Client: The site that interests me centres on R90, an arginine in a strand on the target, ribonuclease P protein component 4 from a Thorarchaeota archaeon. R88 lies on the same strand, and R67, R71 and R72 line a nearby helix, so there is a lot of positive charge. Hydrophobic residues sit close by: L91, V99, V101 and F112 on strands, P83 and V114 in loops. The binder is a nanobody, numbered sequentially along its chain.
Target sequence: MPTSGIRRDLMAKRTAPKAEMRKLAHERIEILWGQALSVATTRPELARRWMNIAKALGRRTRVKIPRHISRRLCKECGSVLIPGQTSRVRLRHNRSTHVSVTCLNCGAIRRFPVGQEP
Starting binder sequence: QVQLVESGGGVVQPGRSLRLSCAASGSISIALYMGWYRQAPGKQRELVASIELGGNETNYADSVKGRFTISRDNSKNTMYLQMNSLKPEDTAVYYCYAVFGPEVPHYQGLFQIYWGQGTQVTVSS

Structure prediction before any mutation:
């Protein structure tokens, strides 16, 4: 994928405002997310590579990965988490009621509080 | 908004069977995790059984293992609890619950749990 070409164009335009550079980075991150999702279950290692590229782009441009993306990535290995396929979701009750999400690639576990009942 | 509707409760004699159903409506998302709690008068609510969306993982309270079977039909977003060999100590209000992921519009970026209103199961002679 020729993502480096777009990156060099941004850096070569030294007069470009930081807001424009960050906007382009946001757009690229969303494109990488779409590509990663399309292969998340069939080629999970490729999806992980795409998202590691997105994270590197975000670091270089000081752009955070959007929340709708980051909550679906393993914080340890960067795998795209697809419940029931690349991650395991369980409701746990041992100290308090919470949701645990286990990454099936690396075994990392995250715990989330349960939201308010409607 | 998500609604959970239980059905199948009733009054039965010891040793008989009942099948509870819990249908989730009002969401285009499929529940990631579903299960049943029960509460008898004067007791704390206890987990009975639960089932994960696609992981084939089920969990049962020790008191119901071998007698109760949980299953789900994701095409109908519905969960079932087959209760065999019912005992008087199974008498309780049975509540279904469902856990939805971050795509549920009511709770941005977090998991949301919904509860049904409950269905009475009474086992007595």
């Amino acid at each position: 994928m020729p993502t480096s070409g777009i990156r060099r164009d941004l850096m070569a335009k030294r007069t470009a405002p930081k807001a424009e550079m960050r906007k382009l980075a946001h757009e690229r991150i969303e494109i990488l997310w779409g590509q990663a999702l399309s292969v998340a279950t069939t080629r999970p290692e490729l999806a992980r590579r795409w998202m590691n590229i997105a994270k590197a782009l975000g670091r270089r441009t000081r752009v955070k990965i959007p929340r709708h993306i980051s909550r679906r990535l393993c914080k340890e290995c960067g795998s795209v988490l697809i419940p029931g396929q690349t991650s395991r979701v369980r409701l746990r009750h041992n100290r308090s009621t919470h949701v645990s999400v286990t990454c099936l690639n690396c075994g990392a576990i995250r715990r989330f509080p349960v939201g308010q009942e409607p | 908004q998500v609604q959970l509707v239980e059905s199948g409760g009733g009054v039965v004699q010891p040793g008989r069977s009942l099948r509870l159903s819990c249908a989730a409506s009002g969401s285009i998302s499929i529940a990631l995790y579903m299960g049943w709690y029960r509460q008898a008068p004067g007791k704390q609510r206890e987990l009975v059984a639960s089932i994960e969306l696609g992981g084939n993982e089920t969990n049962y309270a020790d008191s119901v293992k071998g007698r109760f079977t949980i299953s789900r039909d994701n095409s109908k977003n519905t969960m079932y609890l087959q209760m065999n060999s019912l005992k008087p100590e199974d008498t309780a209000v049975y509540y279904c619950y469902a856990v939805f992921g971050p795509e549920v519009p009511h709770y941005q970026g977090l998991f949301q749990i919904y509860w049904g209103q409950g269905t009475q199961v009474t086992v007595s002679s």

Consultant: Everything I can tell you, structures and outcomes alike, is computed; nothing here has been measured. The starting design has no trustworthy predicted placement on the target, so its contacts can't be described. It serves as the first baseline.

Client: I am working through a panel of designs. Is E57D+I113L, with E57 in CDR2 and I113 in CDR3, predicted to make the binder stick better to the target?

Consultant: Yes, predicted binding improves, and D57 and L113 join the baseline. A usable pose now appears. D57 forms salt bridges with target R88 and R90, and L113 rests against L91 and V114. An acid between two arginines and a leucine among hydrophobic side chains are both sensible chemistry, but the old contacts are unknown and the two substitutions are not separated.

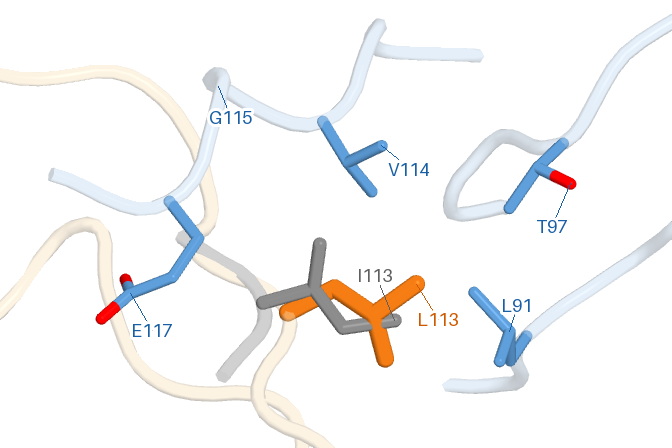
Close-up of I113L, with the old side chain gray, the new one orange and target residues including L91, V114 and G115 blue. In every panel, a dashed line is a polar contact in that particular model; the text counts only contacts that most of the models share.

Client: Next, three CDR3 substitutions together: Y107D+L110F+L113R. In the baseline Y107 grazes R71, L110 grazes P113 and G115, and L113 sits against L91 and V114. Is the mutant predicted to favour binding or disfavour it?

Consultant: It disfavours it, by a large predicted margin, and the baseline stays. No reliable pose remains, so there are no new contacts to read. One likely contributor is L113R, which puts a positive charge where a leucine met hydrophobic residues, on a target already rich in arginine. The other two changes could matter as well.

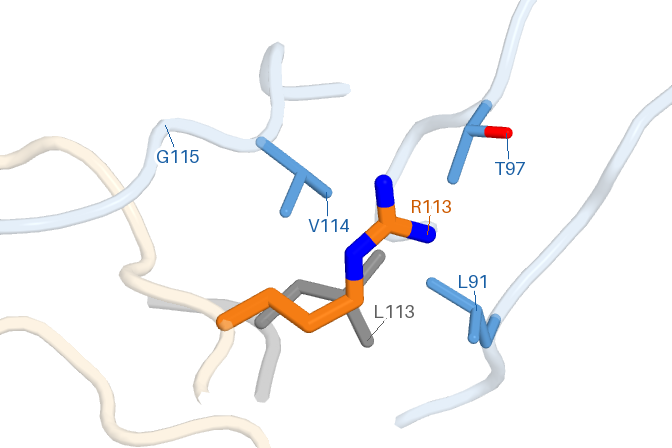
Close-up of L113R, with target residues L91, T97, V114 and G115.

Client: How does the Y107D+F111M variant compare with the running best in predicted affinity? Both positions are in CDR3. Y107 grazes R71, while F111 packs against V99, V101 and F112 and shares a backbone-to-backbone hydrogen bond with G115.

Consultant: It falls far short of the reference in the predictions, so the baseline is unchanged. Again the pose is lost. Methionine is hydrophobic but not aromatic, and may fill the space beside F112 less well than phenylalanine. Y107D is present here too, so the blame can't be assigned.

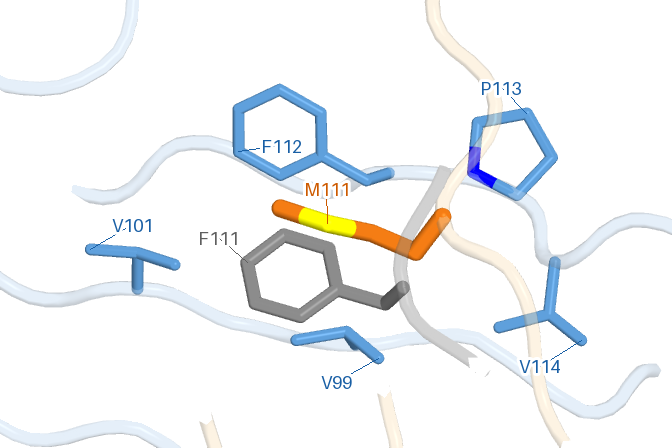
Close-up of F111M, with target residues V99, V101, F112, P113 and V114.

Client: Describe the predicted binding consequence of L32T+L53F. L32 is in CDR1 and L53 in CDR2, and both lean on P83.

Consultant: Decline. The baseline is kept. T32 still reaches P83 and also meets V89, but F53 has no steady contact with the target. D57 no longer packs on R88, nor V99 on L91, while E103 gains contact with R72. The larger phenylalanine seems not to fit where L53 did, though the pair isn't separated.

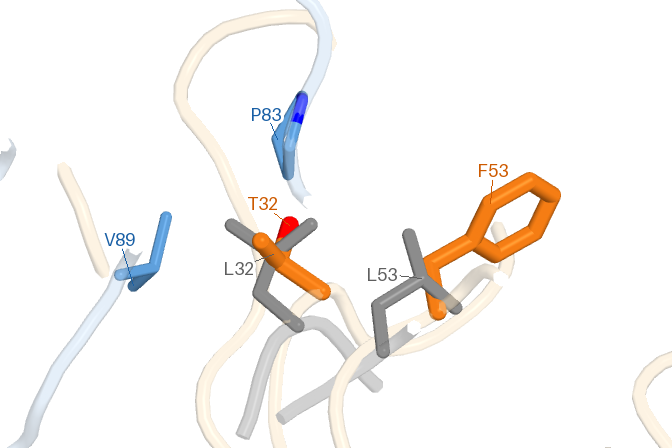
Close-up of L32T and L53F, with target residues P83 and V89.

Client: Does I28T+Y33E+V99L make the binder stick better, as predicted? I28 in CDR1 has no steady contact, Y33 in CDR1 packs on V89, R90 and L91, and V99 in CDR3 packs on L91.

Consultant: Yes, it is predicted to improve binding, and T28, E33 and L99 are carried forward. E33 forms a salt bridge with R90, and its side chain hydrogen-bonds to the backbone of L91. L99 now sits against target V99, and T28 still touches nothing steadily. S50 and the backbone of D57 each gain a hydrogen bond to R90, while E52 loses one to the backbone of V89. The new charge pairing at R90 is the likeliest reason, though three substitutions arrive together.

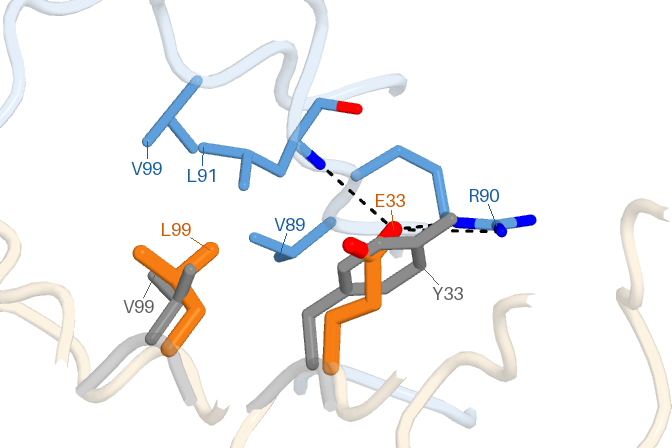
Close-up of Y33E and V99L, with target residues V89, R90, L91 and V99.

Client: On that updated baseline, does E33W+Y114R favour or disfavour predicted binding? E33 has the R90 and L91 contacts you describe, and Y114 in CDR3 packs on E117.

Consultant: It disfavours it, so E33 and Y114 stay. W33 packs on V89 and R90 and hydrogen-bonds to the backbone of V89, but it can't form the salt bridge. S50 also loses its hydrogen bond to R90, and L53 its contact with P83. R114 still rests on E117. Losing the negative charge beside R90 probably hurts, though Y114R may contribute.

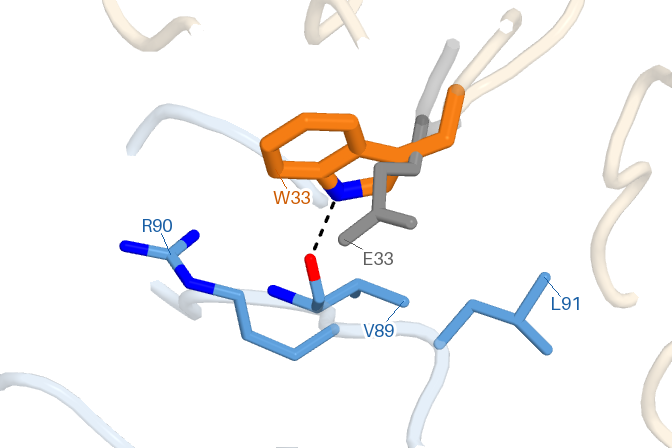
Close-up of E33W, with target residues V89, R90 and L91.

Client: How does E52D+E103D compare with the running best in predicted affinity? E52 in CDR2 packs on R90, and E103 in CDR3 grazes R72.

Consultant: It matches the reference closely, so the baseline stays as it is. D52 still packs on R90, while D103 has no steady contact. Both substitutions keep the negative charge, which may be why so little changes.

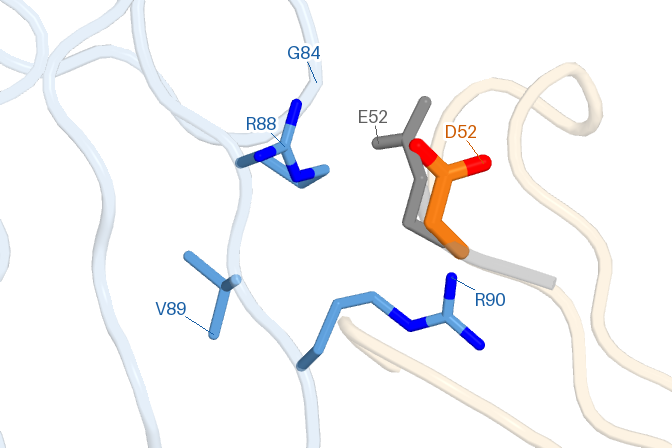
Close-up of E52D, with target residues G84, R88, V89 and R90.

Client: What is the predicted consequence of L32V+S50T+G54S? L32 in CDR1 packs on P83 and V89, S50 in CDR2 hydrogen-bonds to R90, and G54 in CDR2 grazes G84.

Consultant: Decline. The baseline holds. V32 keeps both of its predecessor's contacts and S54 still only grazes G84, but T50 has no steady contact. Around R90, the E33 salt bridge and the D57 backbone hydrogen bond vanish too. New contacts from E52 to G84 and from F111 to V89 and V101 don't make up for this. The weakened hold on R90 is the likely cause, with S50T the leading suspect rather than a proven one.

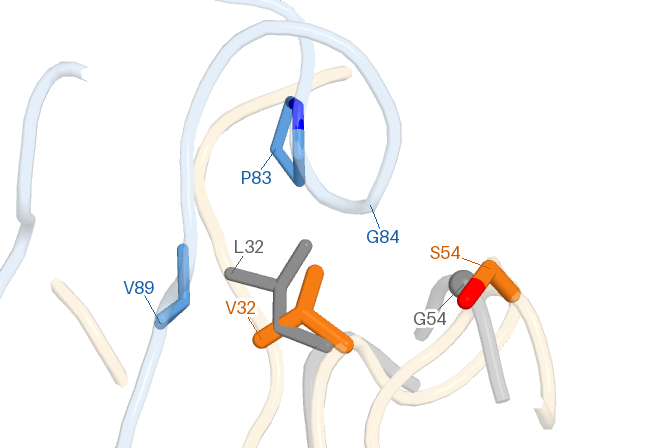
Close-up of L32V and G54S, with target residues P83, G84 and V89.

Client: Is G54T+Q112Y predicted to make the binder stick better? G54 grazes G84. Q112 in CDR3 packs on G115, and its side chain hydrogen-bonds to the backbone of Q116 and E117.

Consultant: Yes, binding is predicted to improve, and T54 and Y112 enter the baseline. T54 now packs properly on G84. Y112 gives up the hydrogen bonds but spreads over G115, Q116 and E117. Nearby, L110 moves from G115 to R71 and F112, and F111 reaches V101. The broad tyrosine ring probably gains more surface than the lost hydrogen bonds cost, though T54 may share the credit.

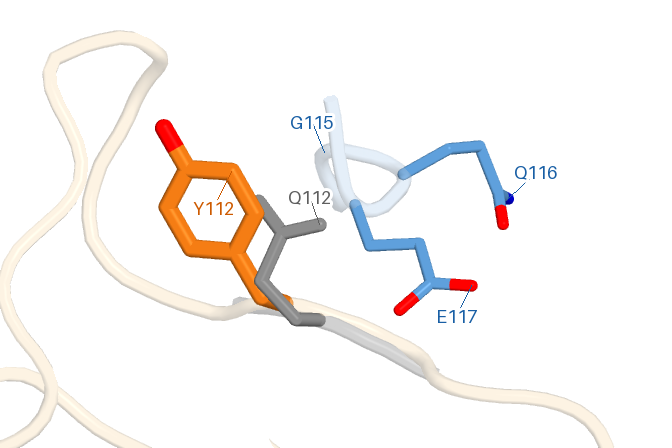
Close-up of Q112Y, with target residues G115, Q116 and E117.

Client: With Y112 in place, does I51P+Y112T favour or disfavour predicted binding? I51 in CDR2 grazes R90.

Consultant: It disfavours it strongly, and the baseline stands. The predicted pose shifts. P51 packs on R90, but T112 merely grazes V114 to E117. S50 loses its hydrogen bond to R90, and L53 swaps P83 for R90. Threonine offers much less surface than tyrosine, which may explain part of the drop; the proline could be responsible for the rest.

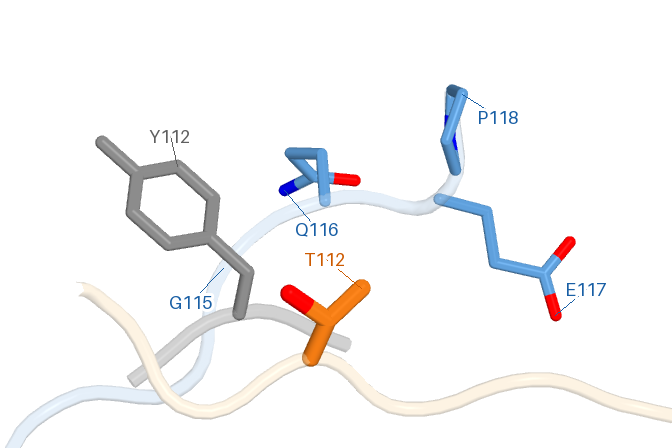
Close-up of Y112T, with target residues G115, Q116, E117 and P118.

Client: How does the E52Y variant compare with the running best in predicted affinity? It is a single substitution, and E52 packs on R90.

Consultant: It matches the reference closely, so E52 remains. Y52 actually makes more contacts: it packs on G84, R88, V89 and R90, and its side chain hydrogen-bonds to the backbone of G84, S87 and V89. Losing a negative charge near two arginines may cancel that gain.

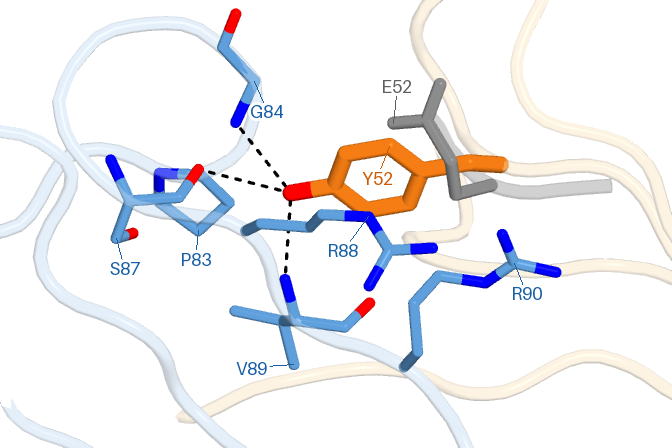
Close-up of E52Y, with target residues including G84, S87, R88, V89 and R90.

Client: Describe the predicted consequence of T54V+F111N. T54 packs on G84, and F111 has its contacts with V99, V101 and F112 plus the backbone hydrogen bond with G115.

Consultant: Decline, and a large one. The baseline is kept. V54 still packs on G84, but N111 has no steady contact and the pose shifts. E33 loses its salt bridge with R90, although E52 gains salt bridges with R88 and R90, and R45 gains one with E117. A polar asparagine suits that hydrophobic patch poorly, so F111N is the likelier culprit.

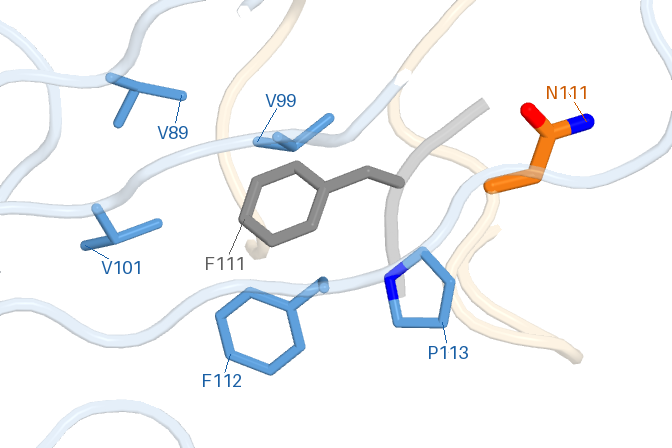
Close-up of F111N, with target residues V89, V99, V101, F112 and P113.

Client: Is L32V+G109N predicted to make the binder stick better? L32 packs on P83 and V89, and G109 in CDR3 grazes R71.

Consultant: Yes, predicted binding improves, and V32 and N109 are carried forward. V32 keeps the same two contacts, and N109 packs on G115. P102 gains contact with P83 and F111 with V89, while W115 loses a hydrogen bond to Q116. N109 has a side chain to offer where glycine has none, a plausible source of the gain, but V32 comes with it.

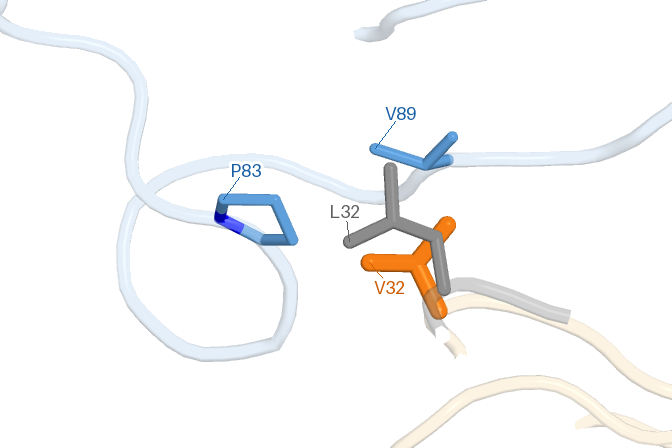
Close-up of L32V, with target residues P83 and V89.

Client: Does G101M, alone, favour or disfavour predicted binding? G101 in CDR3 grazes P83.

Consultant: It favours it, and M101 joins the baseline. M101 packs on P83, taking over from P102, whose backbone now hydrogen-bonds to R72. The backbone of Y107 gains a hydrogen bond to R71, and Y114 reaches P118. As the only substitution, G101M earns the credit, probably because a hydrophobic side chain now covers the proline.

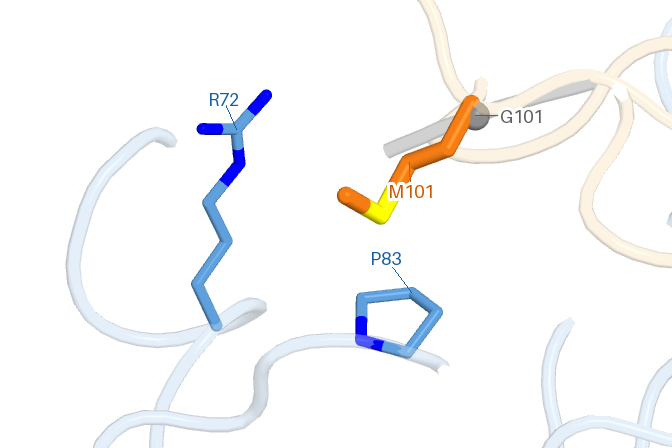
Close-up of G101M, with target residues R72 and P83.

Client: How does N59D+Y97I+Q108Y compare with the running best in predicted affinity? N59 in CDR2 grazes R90, Y97 in CDR3 packs on L91, and the backbone of Q108 in CDR3 hydrogen-bonds to R67.

Consultant: It matches the reference closely, so the baseline doesn't move. D59 forms salt bridges with R90 and R92, but I97 only grazes L91, and the backbone hydrogen bond at 108 switches to R71. The added charge pairing may be offset by the weaker contact at 97.

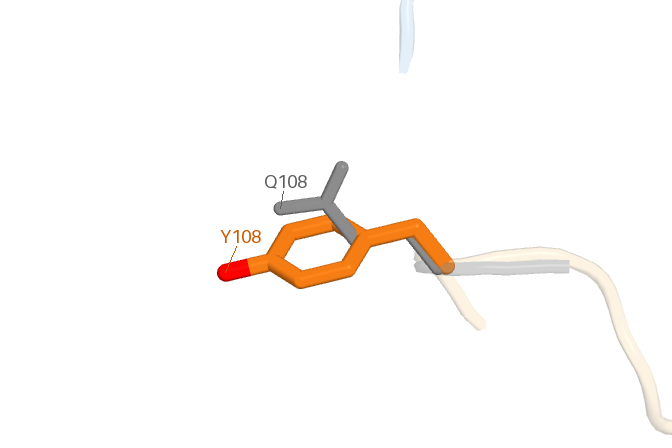
Close-up of Q108Y, where no target residue lies close enough to be drawn.

Client: So which design is the overall best?

Consultant: The baseline carrying M101. It is predicted to be far better than the starting design, with a confident modelled interface.
Final binder sequence: QVQLVESGGGVVQPGRSLRLSCAASGSTSIAVEMGWYRQAPGKQRELVASIELTGNDTNYADSVKGRFTISRDNSKNTMYLQMNSLKPEDTAVYYCYALFMPEVPHYQNLFYLYWGQGTQVTVSS

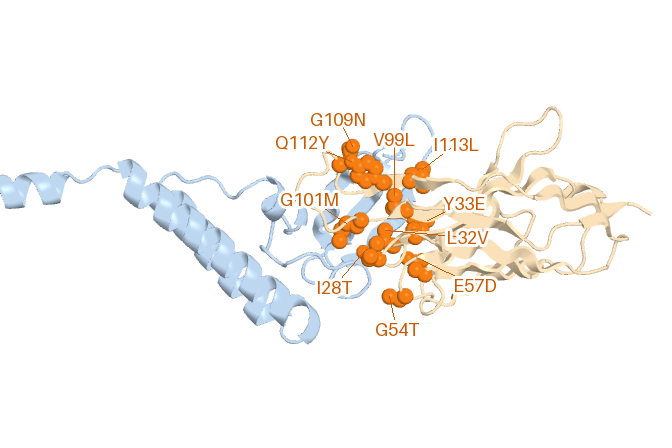
The whole final complex, with the target pale blue, the binder pale orange and the side chains that differ from the start shown as orange spheres.

Client: What does this target want from a binder?

Consultant: The predictions favor negative charge around R88 and R90. E33 and D57 supply it, with S50 adding a hydrogen bond to R90. Replacing E33 or S50 accompanies a decline, though never in isolation. Position 52 is tolerant: glutamate, aspartate and tyrosine score alike.

The hydrophobic part wants F111 against V89, V99, V101 and F112, and L113 against L91 and V114. Every replacement tried at 111 comes with a large predicted loss, always in company. At the loop edges, M101 covers P83, the clearest single gain, while Y112 spreads over G115, Q116 and P118. Valine at 32 appears in both a better and a worse mutant, so it looks acceptable rather than decisive.

Avoid adding positive charge beside these arginines, polar or smaller side chains at 111 and 112, and aspartate at 107, which features in two large declines that the contacts don't explain. More contacts don't guarantee a better prediction, as E52Y shows. Whether any of these designs really binds is still unknown.